Target, a YlxR domain-containing protein from Cyanophyceae: MALKLHRRCVSCQSVALRDSFWRIVRVPIAQDHQILGDRDSKQFQIQLDDGIGRSAYLCKNLDCLQIAQKKNRLGRSLRTHIPPEIFDILKARL

Starting nanobody binder, numbered sequentially: DVQLVESGGGLVQPGGSLRLSCAASGFTFSDYFMGWFRQAPGKEREFIGSIDPSGGTIFYAVSEKGRFTISRDNSKNTLYLQMNSLRPEDTAVYYCAANRDSNSTEYDYWGQGTLVTVSS

Predicted complex (target, then binder):
């Protein structure tokens, strides 16, 4: 089914081919007790474009970027804190 | 009386490693995103990466290419930067910074910096 290659923007909910979006990925990292200090803590790296992990997709435009930042759409979709620098980096691509 | 104090800088040969520490006081460390920055002579300040308040989520600027690792220990109010495979172009003053506002890249508090010199 061609829909396996389609994704949905976290801001406007439009559906399009995967490559038409920015992809933000939450990539798991190996647990390190010194970093987190407990056995159940998970650690993630946020990556742009590449990586293996839970992903969120965002239209390549300012309106969707601003909605995602203001409404925490990436954080809710990825179930993690989103560093604010992500939004400045994506804005600079426009 | 907010303080961020970096330490661990120094002279290191290319290919070497350094671990920087940033000791925090005067604020609730575990409520803040923490970031590492650097500034080489005559260049703009460069963002290295950041780590969320819990230490659960890290973001690195692409230029690092996996050589640097950011971590934090909230029980010690300390932020760390492990730097491996150091190159002469890593020579800079390294700063830690604290940011409470997840919607802004304007950091609230800054350290005074620690000098890292990578030279043979």
């Amino acid at each position: 089914m061609a829909l396996k290659l389609h994704r949905r923007c976290v801001s406007c909910q439009s559906v399009a081919l995967r490559d038409s979006f920015w992809r933000i990925v939450r990539v798991p990292i190996a647990q390190d007790h010194q970093i987190l200090g407990d056995r159940d803590s998970k650690q993630f790296q946020i990556q742009l474009d590449d990586g293996i992990g839970r992903s969120a997709y965002l239209c390549k435009n300012l309106d969707c970027l601003q909605i995602a930042q203001k409404k925490n759409r990436l954080g809710r979709s990825l179930r993690t804190h989103i560093p604010p620098e992500i939004f400045d980096i994506l804005k600079a691509r426009l | 009386d907010v303080q961020l104090v970096e330490s661990g800088g120094g002279l290191v040969q290319p290919g070497g490693s350094l671990r920087l520490s940033c000791a925090a006081s005067g604020f609730t460390f575990s409520d803040y995103f923490m970031g590492w920055f650097r500034q080489a002579p005559g260049k703009e300040r460069e963002f290295i990466g950041s780590i969320d308040p819990s230490g659960g989520t890290i973001f690195y600027a692409v230029s690092e290419k996996g050589r640097f690792t950011i971590s934090r220990d909230n029980s010690k109010n300390t932020l760390y930067l492990q730097m491996n495979s150091l190159r002469p172009e890593d020579t800079a003053v390294y700063y830690c910074a604290a940011n409470r506002d997840s919607n802004s890249t304007e950091y609230d508090y800054w350290g005074q910096g620690t000098l890292v010199t990578v030279s043979s």

All structures and binding outcomes here are computed predictions, not measurements.

## Variant 1

Q: Up, down or flat: binding after D52Y and G56A?

A: Far down, by prediction. In the binder's CDR2, Asp52 hydrogen-bonds to target His81, and Gly56 pairs backbones with target Phe44. The variant has no reliable pose, perhaps because the larger side chains crowd this region. The starting design remains the template, the best design so far.

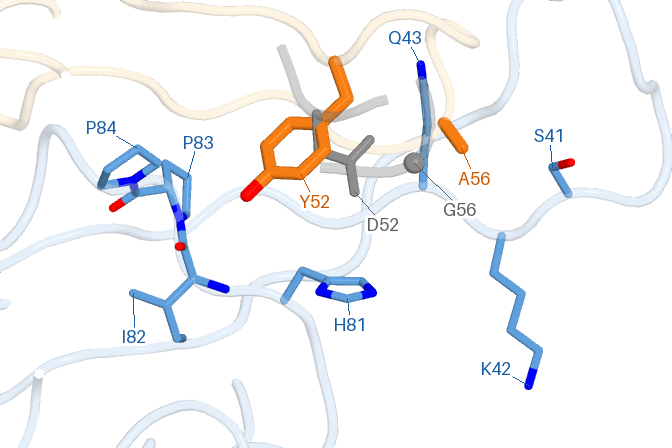
D52Y and G56A near target Gln43 and His81, with old side chains gray, new ones orange and target residues blue. In every panel, a dashed line is a polar contact in that particular model; the discussion ignores those that don't recur across predictions.

## Variant 2

Q: Do G56L and T105Y cost us any binding?

A: Yes, much predicted binding is lost. Thr105, in the binder's CDR3, rests against target Pro84 and Glu85 and hydrogen-bonds to Asp88. With bulk added there and at Gly56, the binder cannot be placed confidently. Either substitution could be responsible.

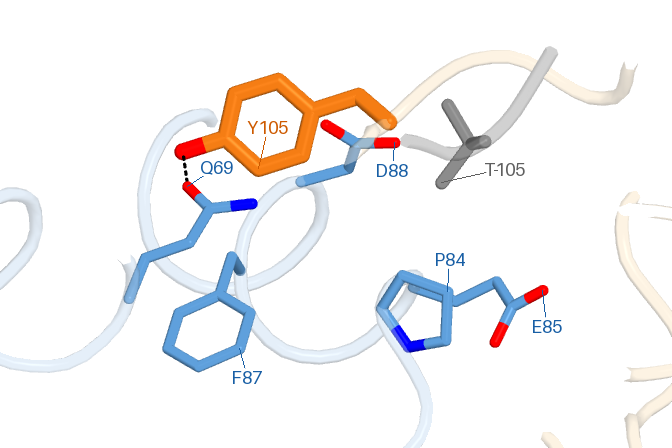
T105Y beside target Pro84, Glu85 and Asp88.

## Variant 3

Q: What do S54F and S104M do to affinity?

A: They sharply reduce predicted affinity. Binder Ser54 has no lasting target contact and Ser104 only grazes target Pro84, so the contacts do not explain why these hydrophobic replacements leave the pose uncertain.

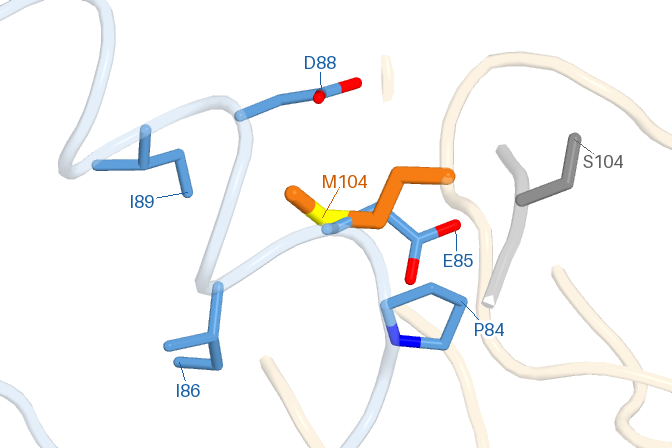
S104M laid onto the template's pose, near target Pro84, Glu85 and Asp88.

## Variant 4

Q: How does D52Q compare with the template?

A: It is predicted to underperform. The binder's Gln52 still lies against target His81 but lacks aspartate's hydrogen bond. The longer, neutral side chain may fit less well beside the ring.

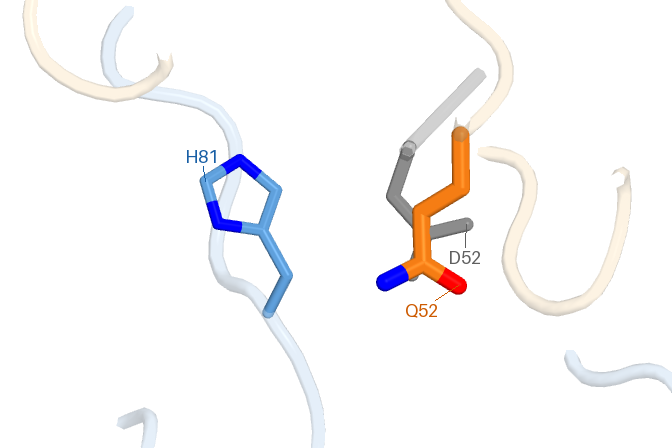
D52Q beside target His81.

## Variant 5

Q: Do S50E and Y107V disrupt association with the target?

A: Yes, modelled association is severely disrupted. Binder Ser50 brushes target Pro83 and Glu85, and binder Tyr107 hydrogen-bonds to Glu85. No dependable pose emerges, plausibly because the pair puts a negative charge near that glutamate while removing its hydrogen-bond donor.

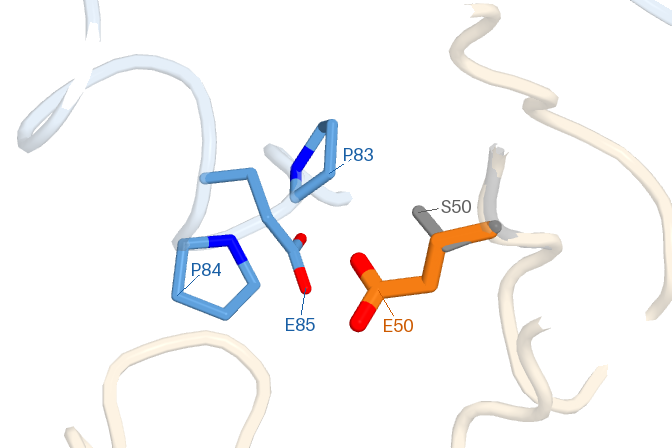
S50E laid onto the template's pose, near target Pro83, Pro84 and Glu85.

## Variant 6

Q: Gain, loss or no change from S104V and T105K?

A: A large predicted loss. Both binder positions sit by Pro84, at the start of a target helix. Larger side chains may fit poorly there, but the pose is too uncertain to tell.

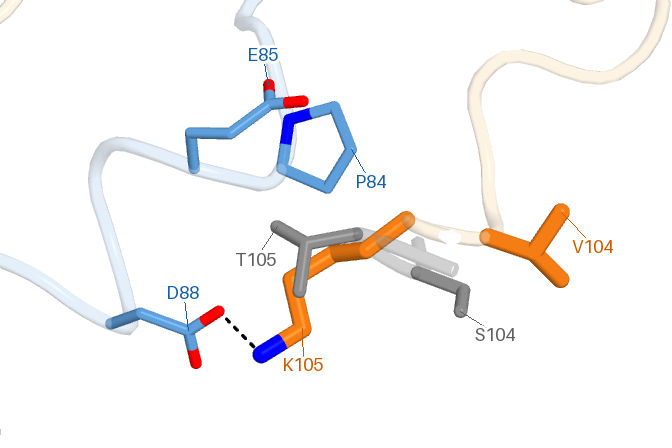
S104V and T105K near target Pro84, Glu85 and Asp88.

## Variant 7

Q: Up, down or flat: binding after T105K alone?

A: Down in the model, though less than with S104V. Binder Lys105 keeps the packing against target Pro84 and Glu85 and forms a salt bridge with Asp88, yet binder Asp52 loses contact with target His81. Accommodating the long lysine may cost more than the charge pairing returns.

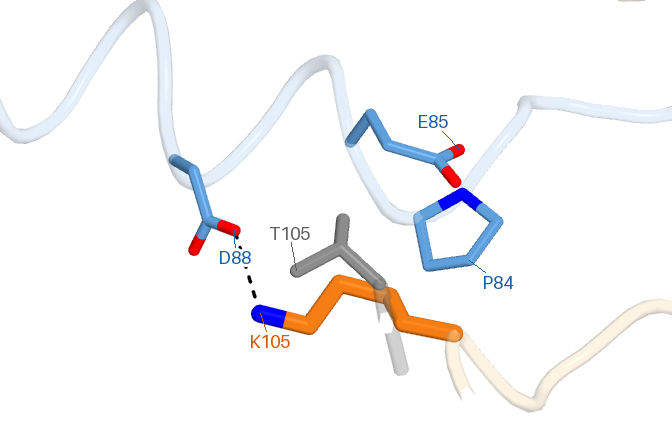
T105K beside target Pro84, Glu85 and Asp88.

## Variant 8

Q: Do S54G and T105S cost us anything?

A: No, predicted binding roughly holds. Binder position 54 still has no stable contact, and Ser105 reproduces threonine's contacts with target Pro84, Glu85 and Asp88, suggesting the methyl group is dispensable. Binder Asp52 again releases target His81. The template stays unchanged.

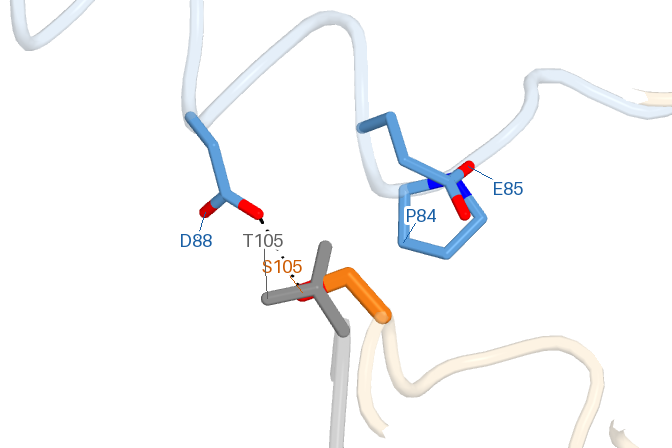
T105S beside target Pro84, Glu85 and Asp88.

## Variant 9

Q: What happens to affinity with G55L and T105N?

A: It is predicted to fall steeply. Binder Gly55 makes a backbone hydrogen bond to target Gln43, and binder Thr105 bonds to target Asp88. Leucine might strain the turn, or asparagine misplace the bond, but there is no trustworthy pose to check.

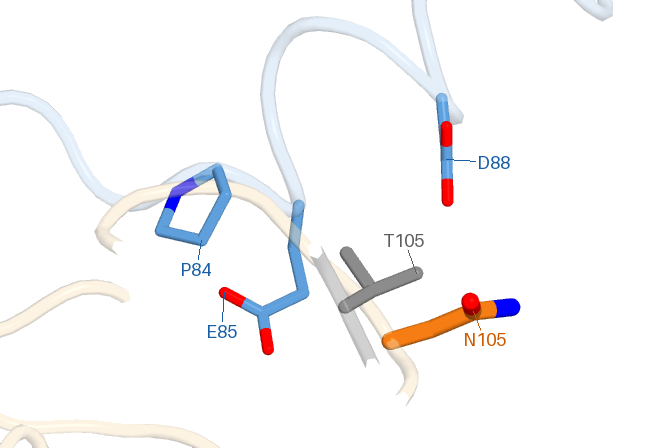
T105N laid onto the template's pose, near target Pro84, Glu85 and Asp88.

## Variant 10

Q: How do T57Y and F59W fare against the template?

A: They are expected to underperform badly. Binder Thr57 touches target Ile46 and hydrogen-bonds to Thr80, while binder Phe59 nestles among target Ile46, Pro83, Ile86 and Ile89. The variant finds no convincing placement; the larger rings may overfill this space.

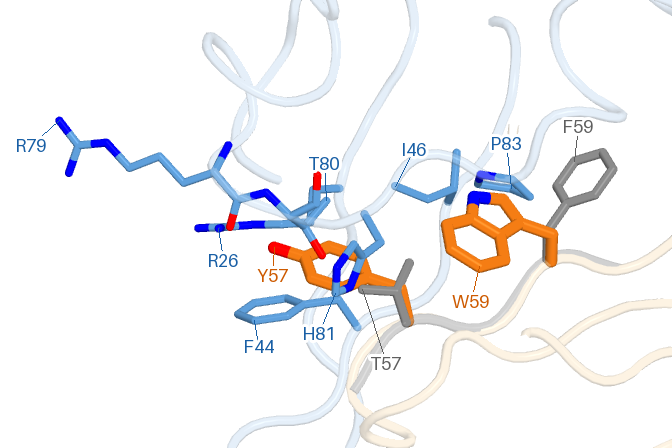
T57Y and F59W laid onto the template's pose, near target Ile46, Thr80 and Pro83.

## Variant 11

Q: Do N99R and T105S disrupt association?

A: No, predicted association improves. Binder Asn99 only skims target Pro84, whereas Arg99 packs against it and forms a salt bridge with Glu85. Binder Ser105 preserves threonine's contacts. Elsewhere in the binder, Ser50 gains a hydrogen bond to target Glu85, Ser102 gains a backbone bond to target His81, and Asp52 leaves that histidine. Charge pairing plausibly helps, although N99R is not tested alone. Both substitutions enter the template.

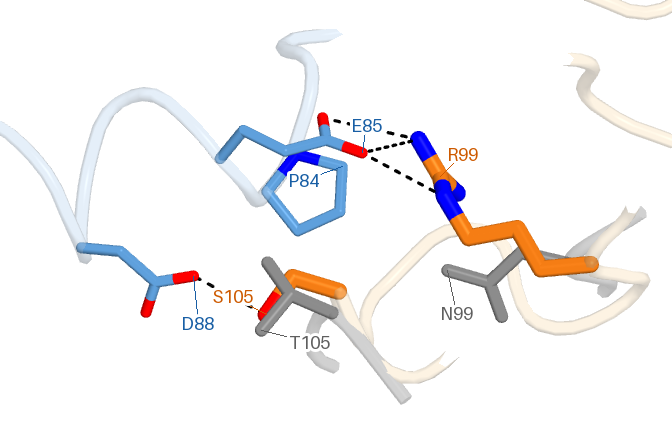
N99R and T105S beside target Pro84, Glu85 and Asp88.

## Variant 12

Q: Gain, loss or no change from F59Y?

A: A large computed loss. Binder Tyr59 retains contact with target Ile46, Pro83, Ile86 and Ile89, losing only Glu85. The penalty may come from pushing a hydroxyl into a hydrophobic patch.

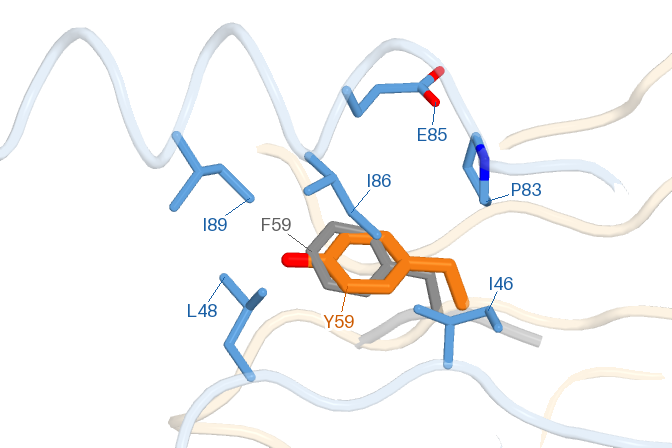
F59Y among target Ile46, Leu48, Pro83, Ile86 and Ile89.

## Variant 13

Q: Up, down or flat: binding after S50P and Y107N?

A: Predicted binding is far down. The template's Ser50 and Tyr107 both hydrogen-bond to target Glu85. Proline cannot donate such a bond and asparagine may not reach, which could explain why the pose is unresolved.

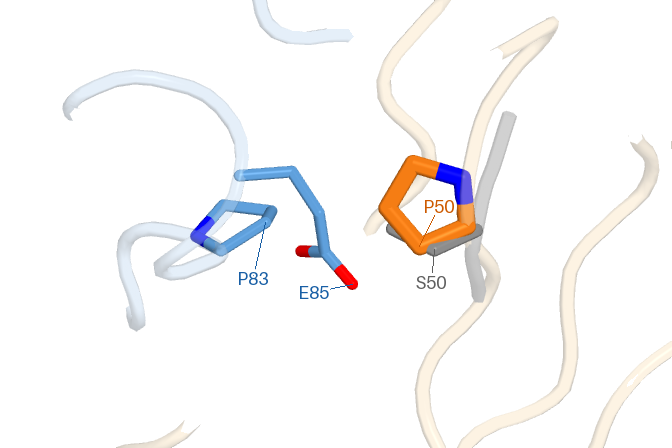
S50P near target Pro83 and Glu85.

## Variant 14

Q: Do G56N and F59I cost us any binding?

A: Yes, modelled binding weakens. Binder Asn56 keeps the backbone bond to target Phe44, but binder Ile59 loses phenylalanine's contacts with target Glu85 and Ile89. Poorer coverage of the patch is a possible cause, though neither substitution is isolated.

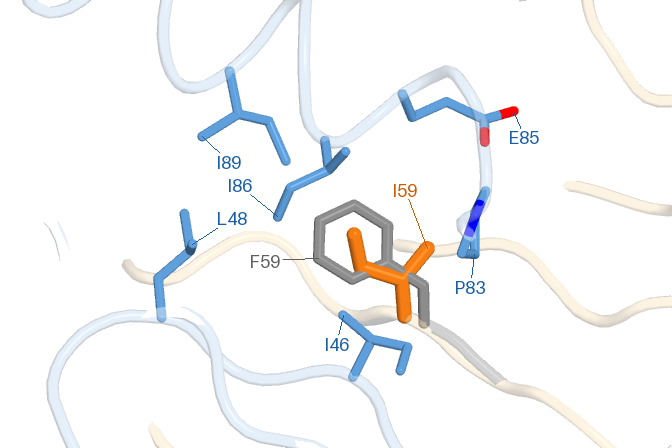
F59I among target Ile46, Pro83, Glu85, Ile86 and Ile89.

## Variant 15

Q: What do F33L and S102F do to affinity?

A: They reduce predicted affinity. Position 33, in the binder's CDR1, shifts from target His81 to Pro84. Binder Phe102 leans on His81 without serine's backbone bond, and binder Ser105 loses its hold on the target helix. Together the substitutions may displace CDR3.

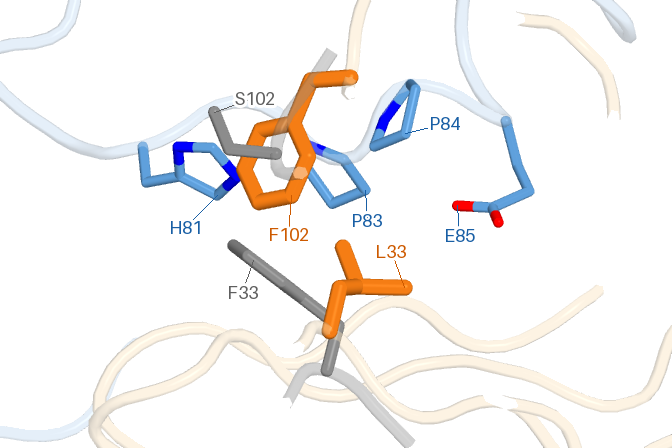
F33L and S102F near target His81, Pro83 and Pro84.

## Variant 16

Q: How do I58T and S102P compare with the template?

A: They are predicted to outperform it. Binder Thr58 gives up packing against target Gln43 but keeps the backbone bonds to Phe44 and Ile46. Binder Pro102 retains the backbone bond to target His81, while binder Ser50 loses its bond to target Glu85. These contacts do not explain the gain, though proline might stiffen CDR3 in a useful shape. Both substitutions enter the template.

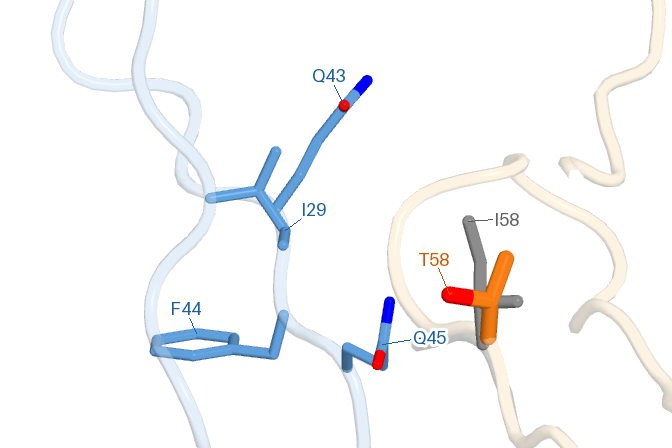
I58T beside target Gln43, Phe44 and Gln45.

## Variant 17

Q: Does T57I disrupt association?

A: No, it promotes association in the model. Binder Thr57 touches target Ile46, and Ile57 also reaches target His81. A modestly larger nonpolar side chain seems to suit the space between them. The substitution is kept.

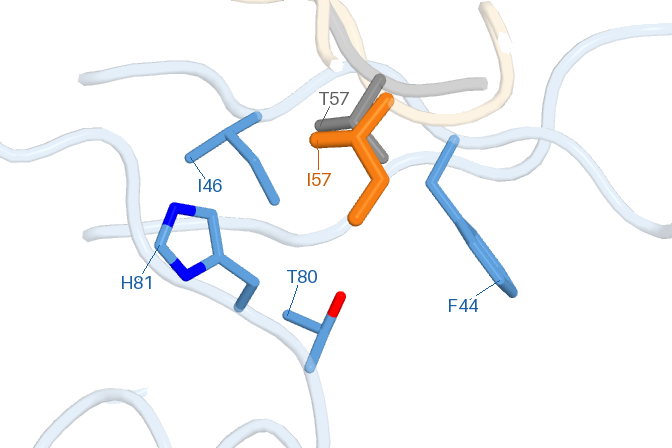
T57I beside target Ile46, Thr80 and His81.

## What this target wants

The best design carries T57I, I58T, N99R, S102P and T105S, and is predicted to bind far better than the start.

Final sequence: DVQLVESGGGLVQPGGSLRLSCAASGFTFSDYFMGWFRQAPGKEREFIGSIDPSGGITFYAVSEKGRFTISRDNSKNTLYLQMNSLRPEDTAVYYCAARRDPNSSEYDYWGQGTLVTVSS

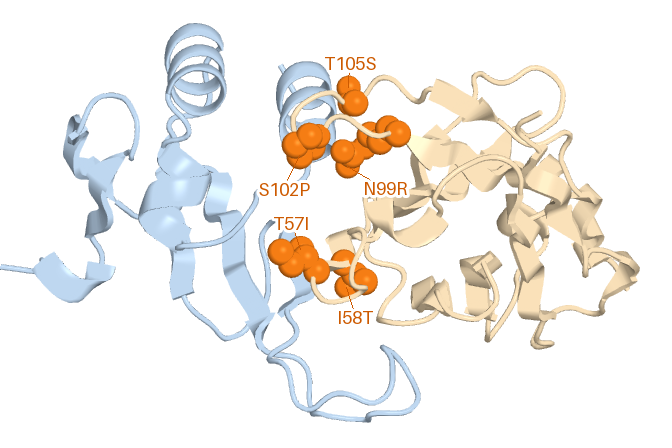
The final complex, with the target pale blue, the binder pale orange and side chains changed from the start as orange spheres.

The predictions favor a CDR2 that pairs backbones with the target strand at Phe44 and Ile46, through binder positions 56 and 58. Between these they favor isoleucine at 57. Binder Phe59 covers the hydrophobic patch of target Ile46, Leu48, Pro83, Ile86 and Ile89, where even an added hydroxyl is costly.

At the target helix, the favored binder offers Arg99 and Tyr107 to target Glu85, and a small hydroxyl side chain at 105 to target Asp88. Target His81 is held by the binder's Phe33, Ile57 and the backbone of Pro102.

The predictions argue against glutamine at binder position 52, tyrosine at 59 and lysine at 105, despite its salt bridge. With less certainty, because the substitutions come in pairs, they also discourage added bulk at binder positions 54 to 56 or 104, and replacing Phe33, Ser50 or Tyr107.